# Side-chain edits in a minibinder against a YbjN domain-containing protein

Target sequence, from a YbjN domain-containing protein of a Clostridiaceae bacterium: MDEVKLRELRDKVILRLEGFGIVITEADHPLINMFIEQQHQWILTEINHVSLPAELELVLVDRAAGSWMEMKFLTNSLPSFDLGALGAKTIRLGDTTVEIASSMTDAELARLIIGYLTTRGDDQWSAFRRLRW

Starting sequence of the 94-residue minibinder: SIISTALEAIEYVKDDSDGNPALYIVIRKALVDIIRLLIKRAERSGEEDKEKLSKYKALAKKYKKKVDKNKDSDSEENKANFLELAKELEEISQ

Predicted complex (target, then binder):
């Protein structure tokens, strides 16, 4: 993927993660870039394409954000969510709005967000799949 | 390039000195996943990507040699993870 496109996608991934109250620094940029490239190859493999259809760009952004977040979660290096300090009591996951209950742990919230992001596009692959190109 | 992006991420984590060996292993697993996916896609393309397939398999062998040098890590858990990475790299390079 060319560097201009990678930067554009990384900016979208950062905005996505910040929308969940996660703080992103420049130290995270190389890792986010790697997950964008990984998920780009993964999606192209699923749909058997040489290039990403424009309709799947936001799917790529969400899966890359989810993959980065999952890595941080599994290695105990994911920053705590501070949605309460931002005044947020709900989060939006596609068409679903999730209310953040006072009894919900950071781990429960992280698993919910990761599960949504890393499974983005799973119901779309057959619509885009090609047999031999 | 895709491989240079992944290698940059590995070097960055190493230079950051965050002291998180589990993160270092996960990033190396992500590089191996990229190589596996490139090989899989080149195999699907057949004769047209024969040169790319040979290149990516050679890269898997080269990276396995780097992983083998790191098997003497500080913990038994890290040793097991490096051995698993080496097994996967051997398999995909066949």
């Amino acid at each position: 993927m060319d560097e201009v496109k990678l930067r554009e996608l990384r900016d979208k991934v950062i905005l996505r993660l910040e929308g969940f109250g996660i703080v992103i620094t420049e130290a995270d940029h190389p890792l986010i870039n790697m997950f964008i490239e990984q998920q780009h190859q993964w999606i192209l493999t699923e749909i058997n394409h040489v290039s990403l259809p424009a309709e799947l760009e936001l799917v790529l952004v969400d899966r890359a954000a989810g993959s980065w977040m999952e890595m941080k979660f599994l290695t105990n290096s994911l920053p705590s969510f501070d949605l309460g300090a931002l005044g947020a009591k709900t989060i939006r996951l596609g068409d679903t709005t999730v209310e953040i209950a006072s009894s919900m742990t950071d781990a429960e919230l992280a698993r919910l967000i990761i599960g949504y992001l890393t499974t983005r596009g799973d119901d779309q692959w057959s619509a885009f799949r090609r047999l031999r190109w | 390039s895709i491989i240079s992006t992944a290698l940059e991420a590995i070097e960055y984590v190493k230079d950051d000195s965050d002291g998180n060996p589990a993160l270092y292993i996960v990033i190396r697993k992500a590089l191996v996943d990229i190589i596996r996916l490139l090989i899989k896609r080149a195999e699907r393309s057949g004769e047209e990507d024969k040169e790319k397939l040979s290149k990516y398999k050679a890269l898997a062998k080269k990276y396995k040699k780097k992983v083998d040098k790191n098997k003497d890590s500080d913990s038994e858990e890290n040793k097991a993870n490096f051995l698993e990475l080496a097994k996967e790299l051997e398999e995909i390079s066949q």

The site is mostly helical. It includes the nonpolar target residues P30, L31, M34, F35, W42 and M71, alongside polar ones such as E37, Q38, Q41 and T45. The starting binder meets it mainly through helices 1 and 2.

All structures and binding outcomes here are predictions, with no affinity measurements behind them. Each variant carries one edit and is compared with the parent sequence, meaning the best design up to that point.

## 1. A9→M

A9→M, placed in the parent sequence, is predicted to be strongly unfavorable to binding. In binder helix 1, A9 sits against target L31 and M34. Methionine keeps these contacts and reaches target P30, while binder L31 settles against target M34. However, binder A6 loses target M34 and binder Y12 loses target A27. The longer side chain probably disturbs the seating of helix 1, and alanine is retained.

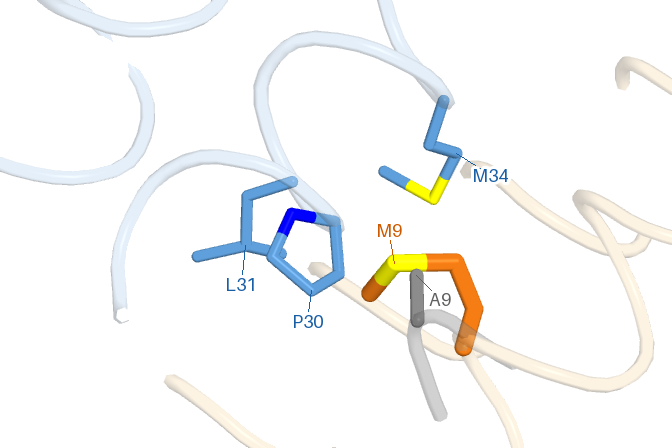
The A9→M edit beside target P30, L31 and M34, with the old side chain in gray, the new one in orange and target residues in blue. Throughout, dashed lines are the polar contacts of just the one model drawn; the text counts only contacts that most of the models share.

## 2. L37→A

In the modelled complex, L37→A is a sharply affinity-reducing change. Leucine in binder helix 2 lies across target Q41, W42 and T45. With alanine, no reliable bound arrangement emerges. A methyl group presumably cannot cover the surface that leucine buries, so leucine stays.

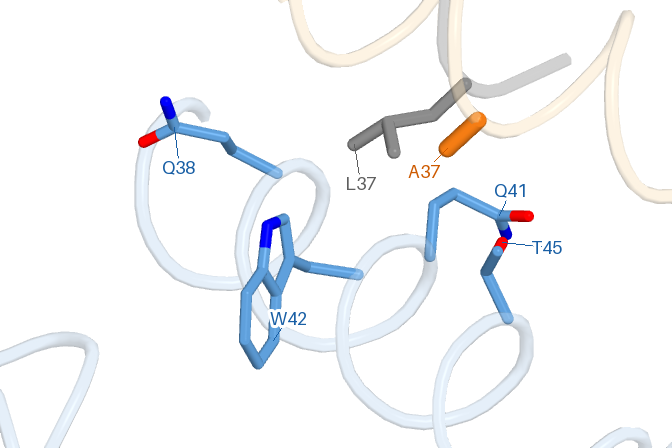
The L37→A edit with target Q38, Q41, W42 and T45.

## 3. I34→E

For the I34→E variant, predicted affinity falls steeply. The isoleucine, in binder helix 2, rests against target M34 and Q38, whereas the glutamate variant cannot be placed on the target with confidence. A likely cause is the cost of stripping water from a carboxylate to bury it beside methionine. The edit is dropped.

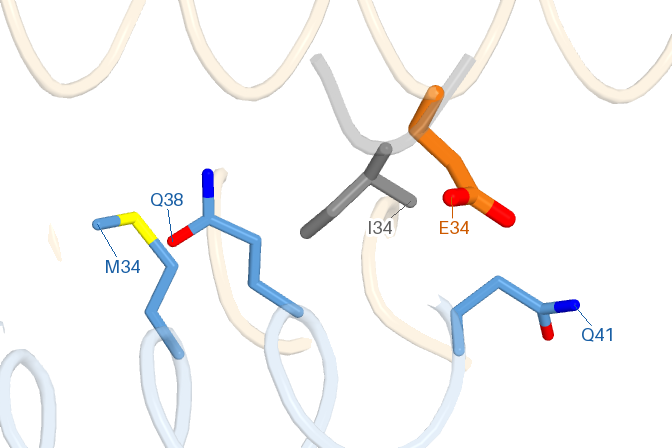
The I34→E edit with target M34, Q38 and Q41.

## 4. A22→E

A22→E appears inconsequential for predicted binding. Alanine, early in binder helix 2, only grazes target T75, and glutamate makes similarly faint contact with target L74 and T75. Elsewhere, a backbone hydrogen bond appears between binder S45 and target R132, without evident benefit. Position 22 seems peripheral enough to leave a charge in water. The parent sequence is unchanged.

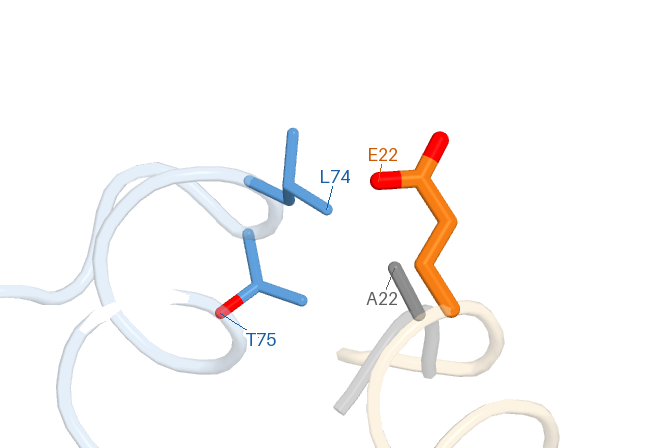
The A22→E edit with target L74 and T75.

## 5. R44→H

R44→H is computed to be an affinity-reducing change. Arginine in binder helix 2 donates a hydrogen bond to the backbone of target T45, while histidine finds no lasting partner on the target. Binder Y12 also loses target A27, and binder I34 loses target M34. Histidine probably lacks the reach to make arginine's bond, so R44 is kept.

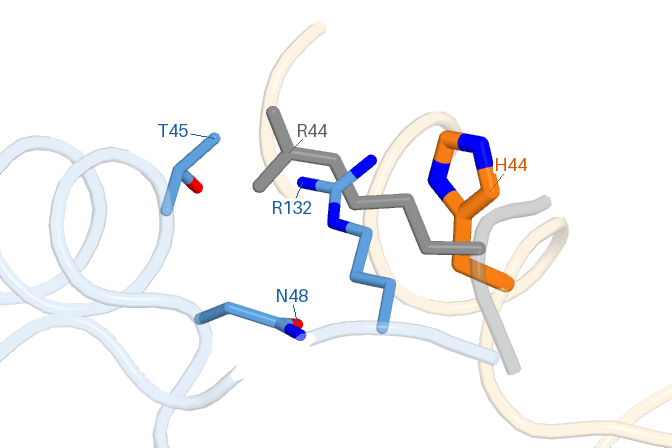
The R44→H edit with target T45, N48 and R132.

## 6. R41→M

For the R41→M variant, predicted affinity stays about level. Arginine in binder helix 2 hydrogen-bonds to target Q41 and the backbone of target H49, and lies along target L44 and T45. Methionine gives up those bonds and nestles against target T45, N48 and W133. The new packing may offset the lost polar interactions. With no clear gain, arginine remains.

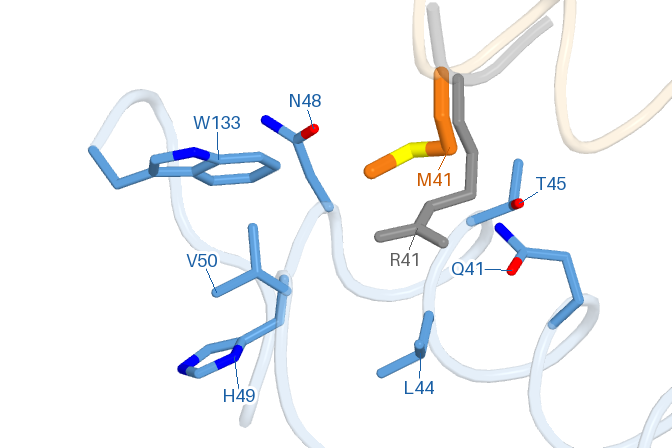
The R41→M edit with target Q41, L44, T45, N48, H49, V50 and W133.

## 7. I27→K

Introducing I27→K is predicted to be highly unfavorable to binding. From binder helix 2, isoleucine fits into a hydrophobic patch formed by target L31, M34, F35 and M71. The lysine variant yields no dependable model of the complex. These residues offer no counter-charge for an ammonium group, which probably explains the loss. Isoleucine is retained.

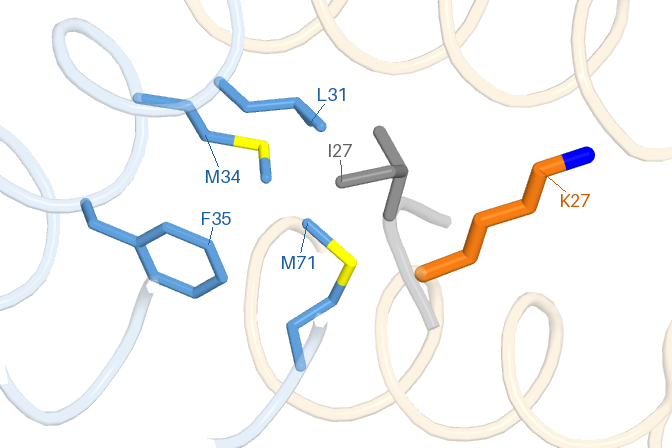
The I27→K edit with target L31, M34, F35 and M71.

## 8. L38→N

In the modelled complex, L38→N is a strongly affinity-reducing change. Leucine in binder helix 2 leans against target Q41. Asparagine forms a hydrogen bond to that residue, but binder A6 and I34 both lose contact with target M34. The bond evidently does not make up for leucine's fit, which may help seat both helices. The edit is discarded.

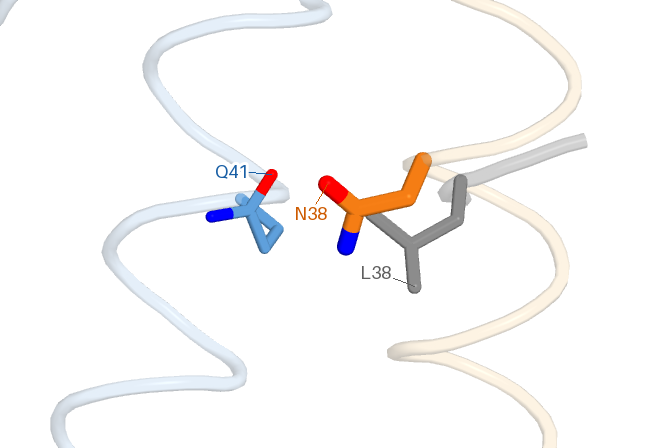
The L38→N edit with target Q41.

## 9. D16→E

For the D16→E variant, predicted affinity rises. Neither aspartate nor glutamate at this position in binder helix 1 makes persistent contact with the target, so contacts do not explain the gain. Glutamate generally suits helices better than aspartate and may steady the binder's own fold. E16 enters the parent sequence.

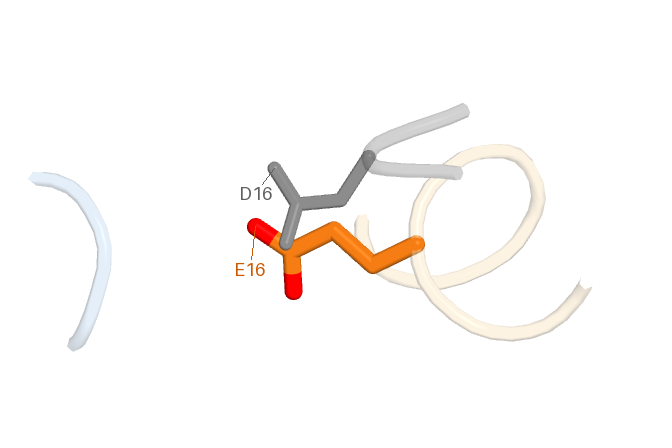
The D16→E edit, with the old binder superimposed on the new pose and no target residue near enough to draw.

## 10. L38→Y

L38→Y, placed in the parent sequence, is predicted to be very unfavorable to binding. Where binder L38 meets target Q41, tyrosine leaves the complex without a trustworthy arrangement. Both a smaller polar residue and a larger aromatic one thus fare poorly here, suggesting a need for leucine's particular size and aliphatic shape. Leucine stays.

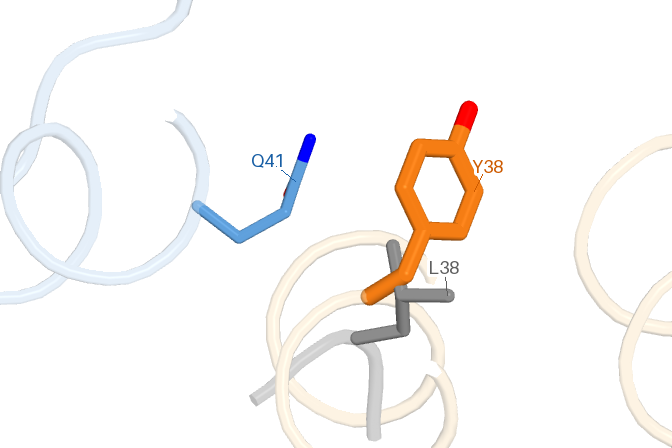
The L38→Y edit with target Q41.

## 11. A30→Q

A30→Q is modelled as an affinity-reducing change. Alanine in binder helix 2 abuts target M34. Glutamine keeps that contact and extends to target F35, while binder A9 loses target L31. The polar amide is probably a poor match for these nonpolar neighbors, and its bulk may nudge helix 1 aside. Alanine is kept.

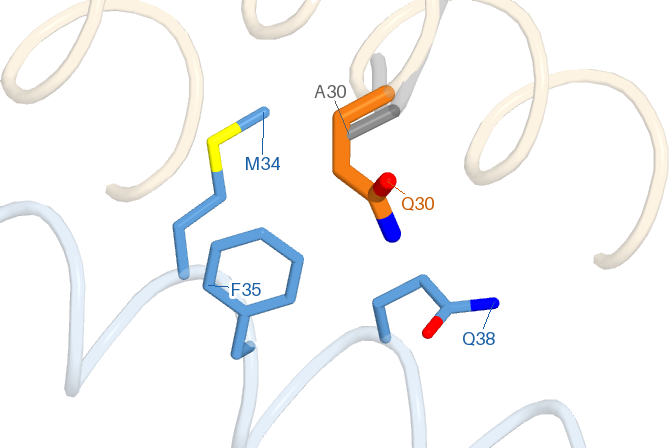
The A30→Q edit with target M34, F35 and Q38.

## 12. D33→K

For the D33→K variant, computed affinity falls sharply. Aspartate in binder helix 2 hydrogen-bonds to target Q38, whereas lysine merely lies against it. A carboxylate can accept a bond from glutamine's amide, a role lysine's side chain cannot fill. The lost bond, the reversed charge or both may be responsible. D33 remains.

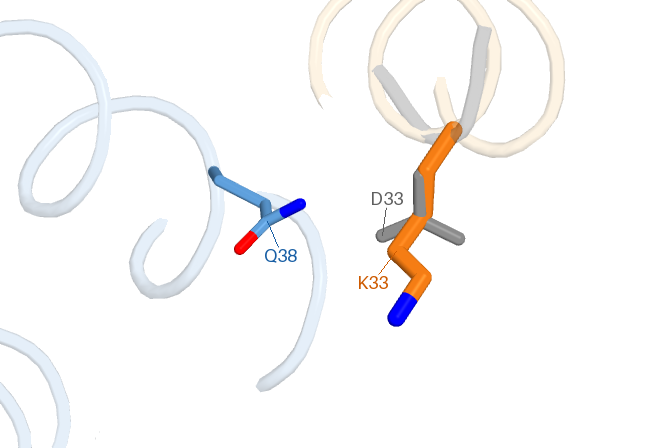
The D33→K edit with target Q38.

## 13. L31→S

L31→S appears unfavorable to predicted binding. Leucine and serine at this position in binder helix 2 each only brush target M34, but contacts shift elsewhere. Binder I2 loses target E37, binder A6 loses target M34, and binder I34 gains target E37. Binder R41 trades its bond to the target H49 backbone for bonds to target T45 and the target Q41 backbone. These scattered changes suggest that a large nonpolar residue here supports the arrangement of the helices. The edit is not adopted.

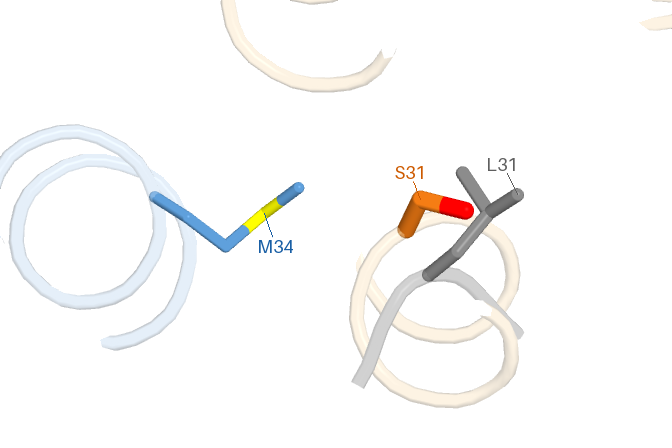
The L31→S edit with target M34.

## 14. L31→F

In the modelled complex, L31→F is an affinity-enhancing change. Like leucine, the binder's phenylalanine makes only marginal contact with target M34, so direct contacts do not account for the result. Together with the serine variant, it suggests that hydrophobic bulk here helps, perhaps by firming the binder's own packing. F31 joins E16 in the parent sequence.

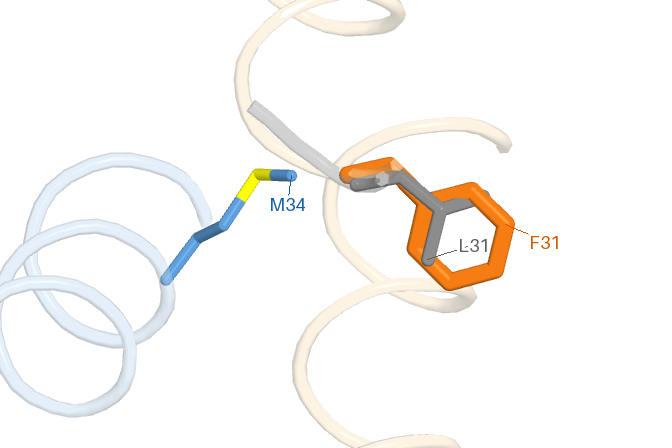
The L31→F edit with target M34.

## 15. Y12→S

For the Y12→S variant, predicted affinity rises. Tyrosine in binder helix 1 contacts target A27 and P30 and hydrogen-bonds to the A27 backbone. Serine keeps only the P30 contact. Binder A9 gains target P30, while binder I27 loses target M34 and F35, and binder A30 loses target M34. These losses make the improvement hard to explain, although removing the ring may let helix 1 settle closer to target P30. S12 is carried forward.

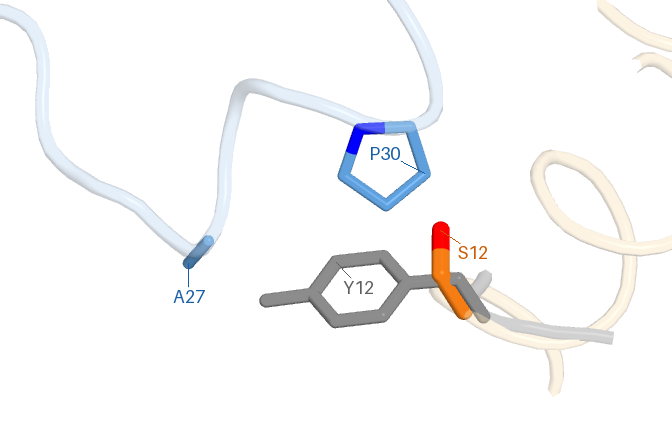
The Y12→S edit with target A27 and P30.

## 16. A6→L

Adding A6→L to the parent sequence is predicted to be unfavorable to binding. Alanine and leucine both touch target M34 from binder helix 1. With leucine, binder I27 and A30 regain target M34, but binder A9 loses target P30. As at position 9, extra bulk may keep helix 1 from lying snugly on the target. Alanine is retained.

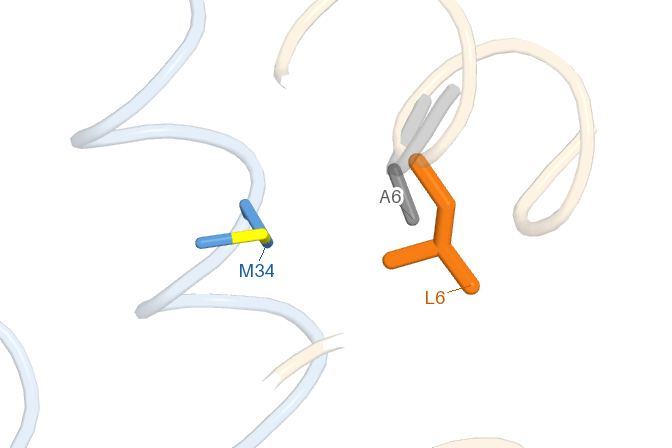
The A6→L edit with target M34.

## 17. A22→K

A22→K is computed to be an essentially affinity-neutral change. Binder A22 skims target T75, and lysine only lightly meets target L74 and T75. Binder I27 regains target M34, to no clear effect. Since glutamate is also tolerated, this position seems indifferent to charge. The parent sequence stands.

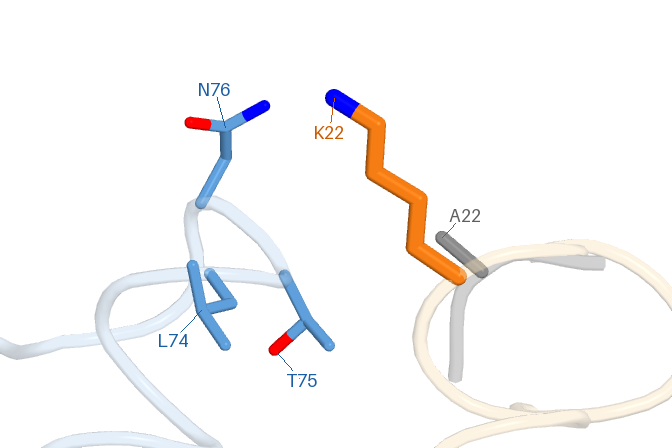
The A22→K edit with target L74, T75 and N76.

## The best design

The best design comes from variant 15 and combines D16→E, L31→F and Y12→S. It is predicted to bind far better than the starting design, and its interface is modelled with confidence.

Final sequence: SIISTALEAIESVKDESDGNPALYIVIRKAFVDIIRLLIKRAERSGEEDKEKLSKYKALAKKYKKKVDKNKDSDSEENKANFLELAKELEEISQ

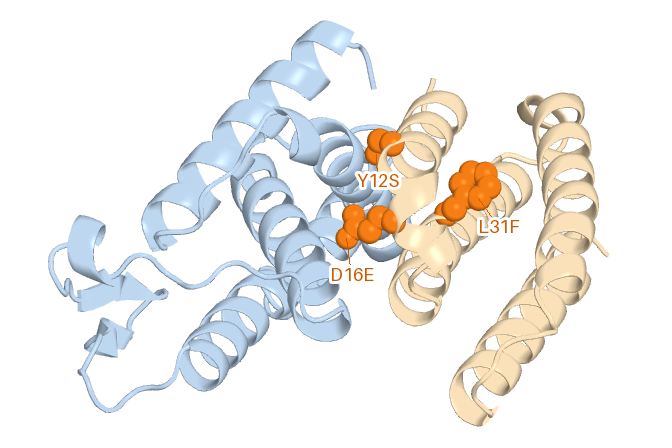
The whole final complex, with the target in pale blue, the binder in pale orange and side chains that differ from the start as orange spheres.

## What the target wants from a binder

The predictions favor aliphatic side chains along binder helix 2. Binder I27 lies against target L31 and M71, I34 against target M34 and Q38, L37 against target Q41, W42 and T45, and L38 against target Q41. The changes to avoid are charge at 27 or 34, truncation at 37, and asparagine or tyrosine at 38.

Among polar contacts, they favor binder D33 bonding to target Q38 and binder R44 reaching the target T45 backbone. Binder position 41 accepts arginine or methionine, and position 22 tolerates either charge.

Near target P30, L31 and M34, the predictions favor small residues: alanine at binder positions 6, 9 and 30, and serine over tyrosine at 12. Larger side chains there fare worse even when they reach more of the target. Finally, they favor binder E16 and F31, which have little or no target contact and may act through the binder's own structure.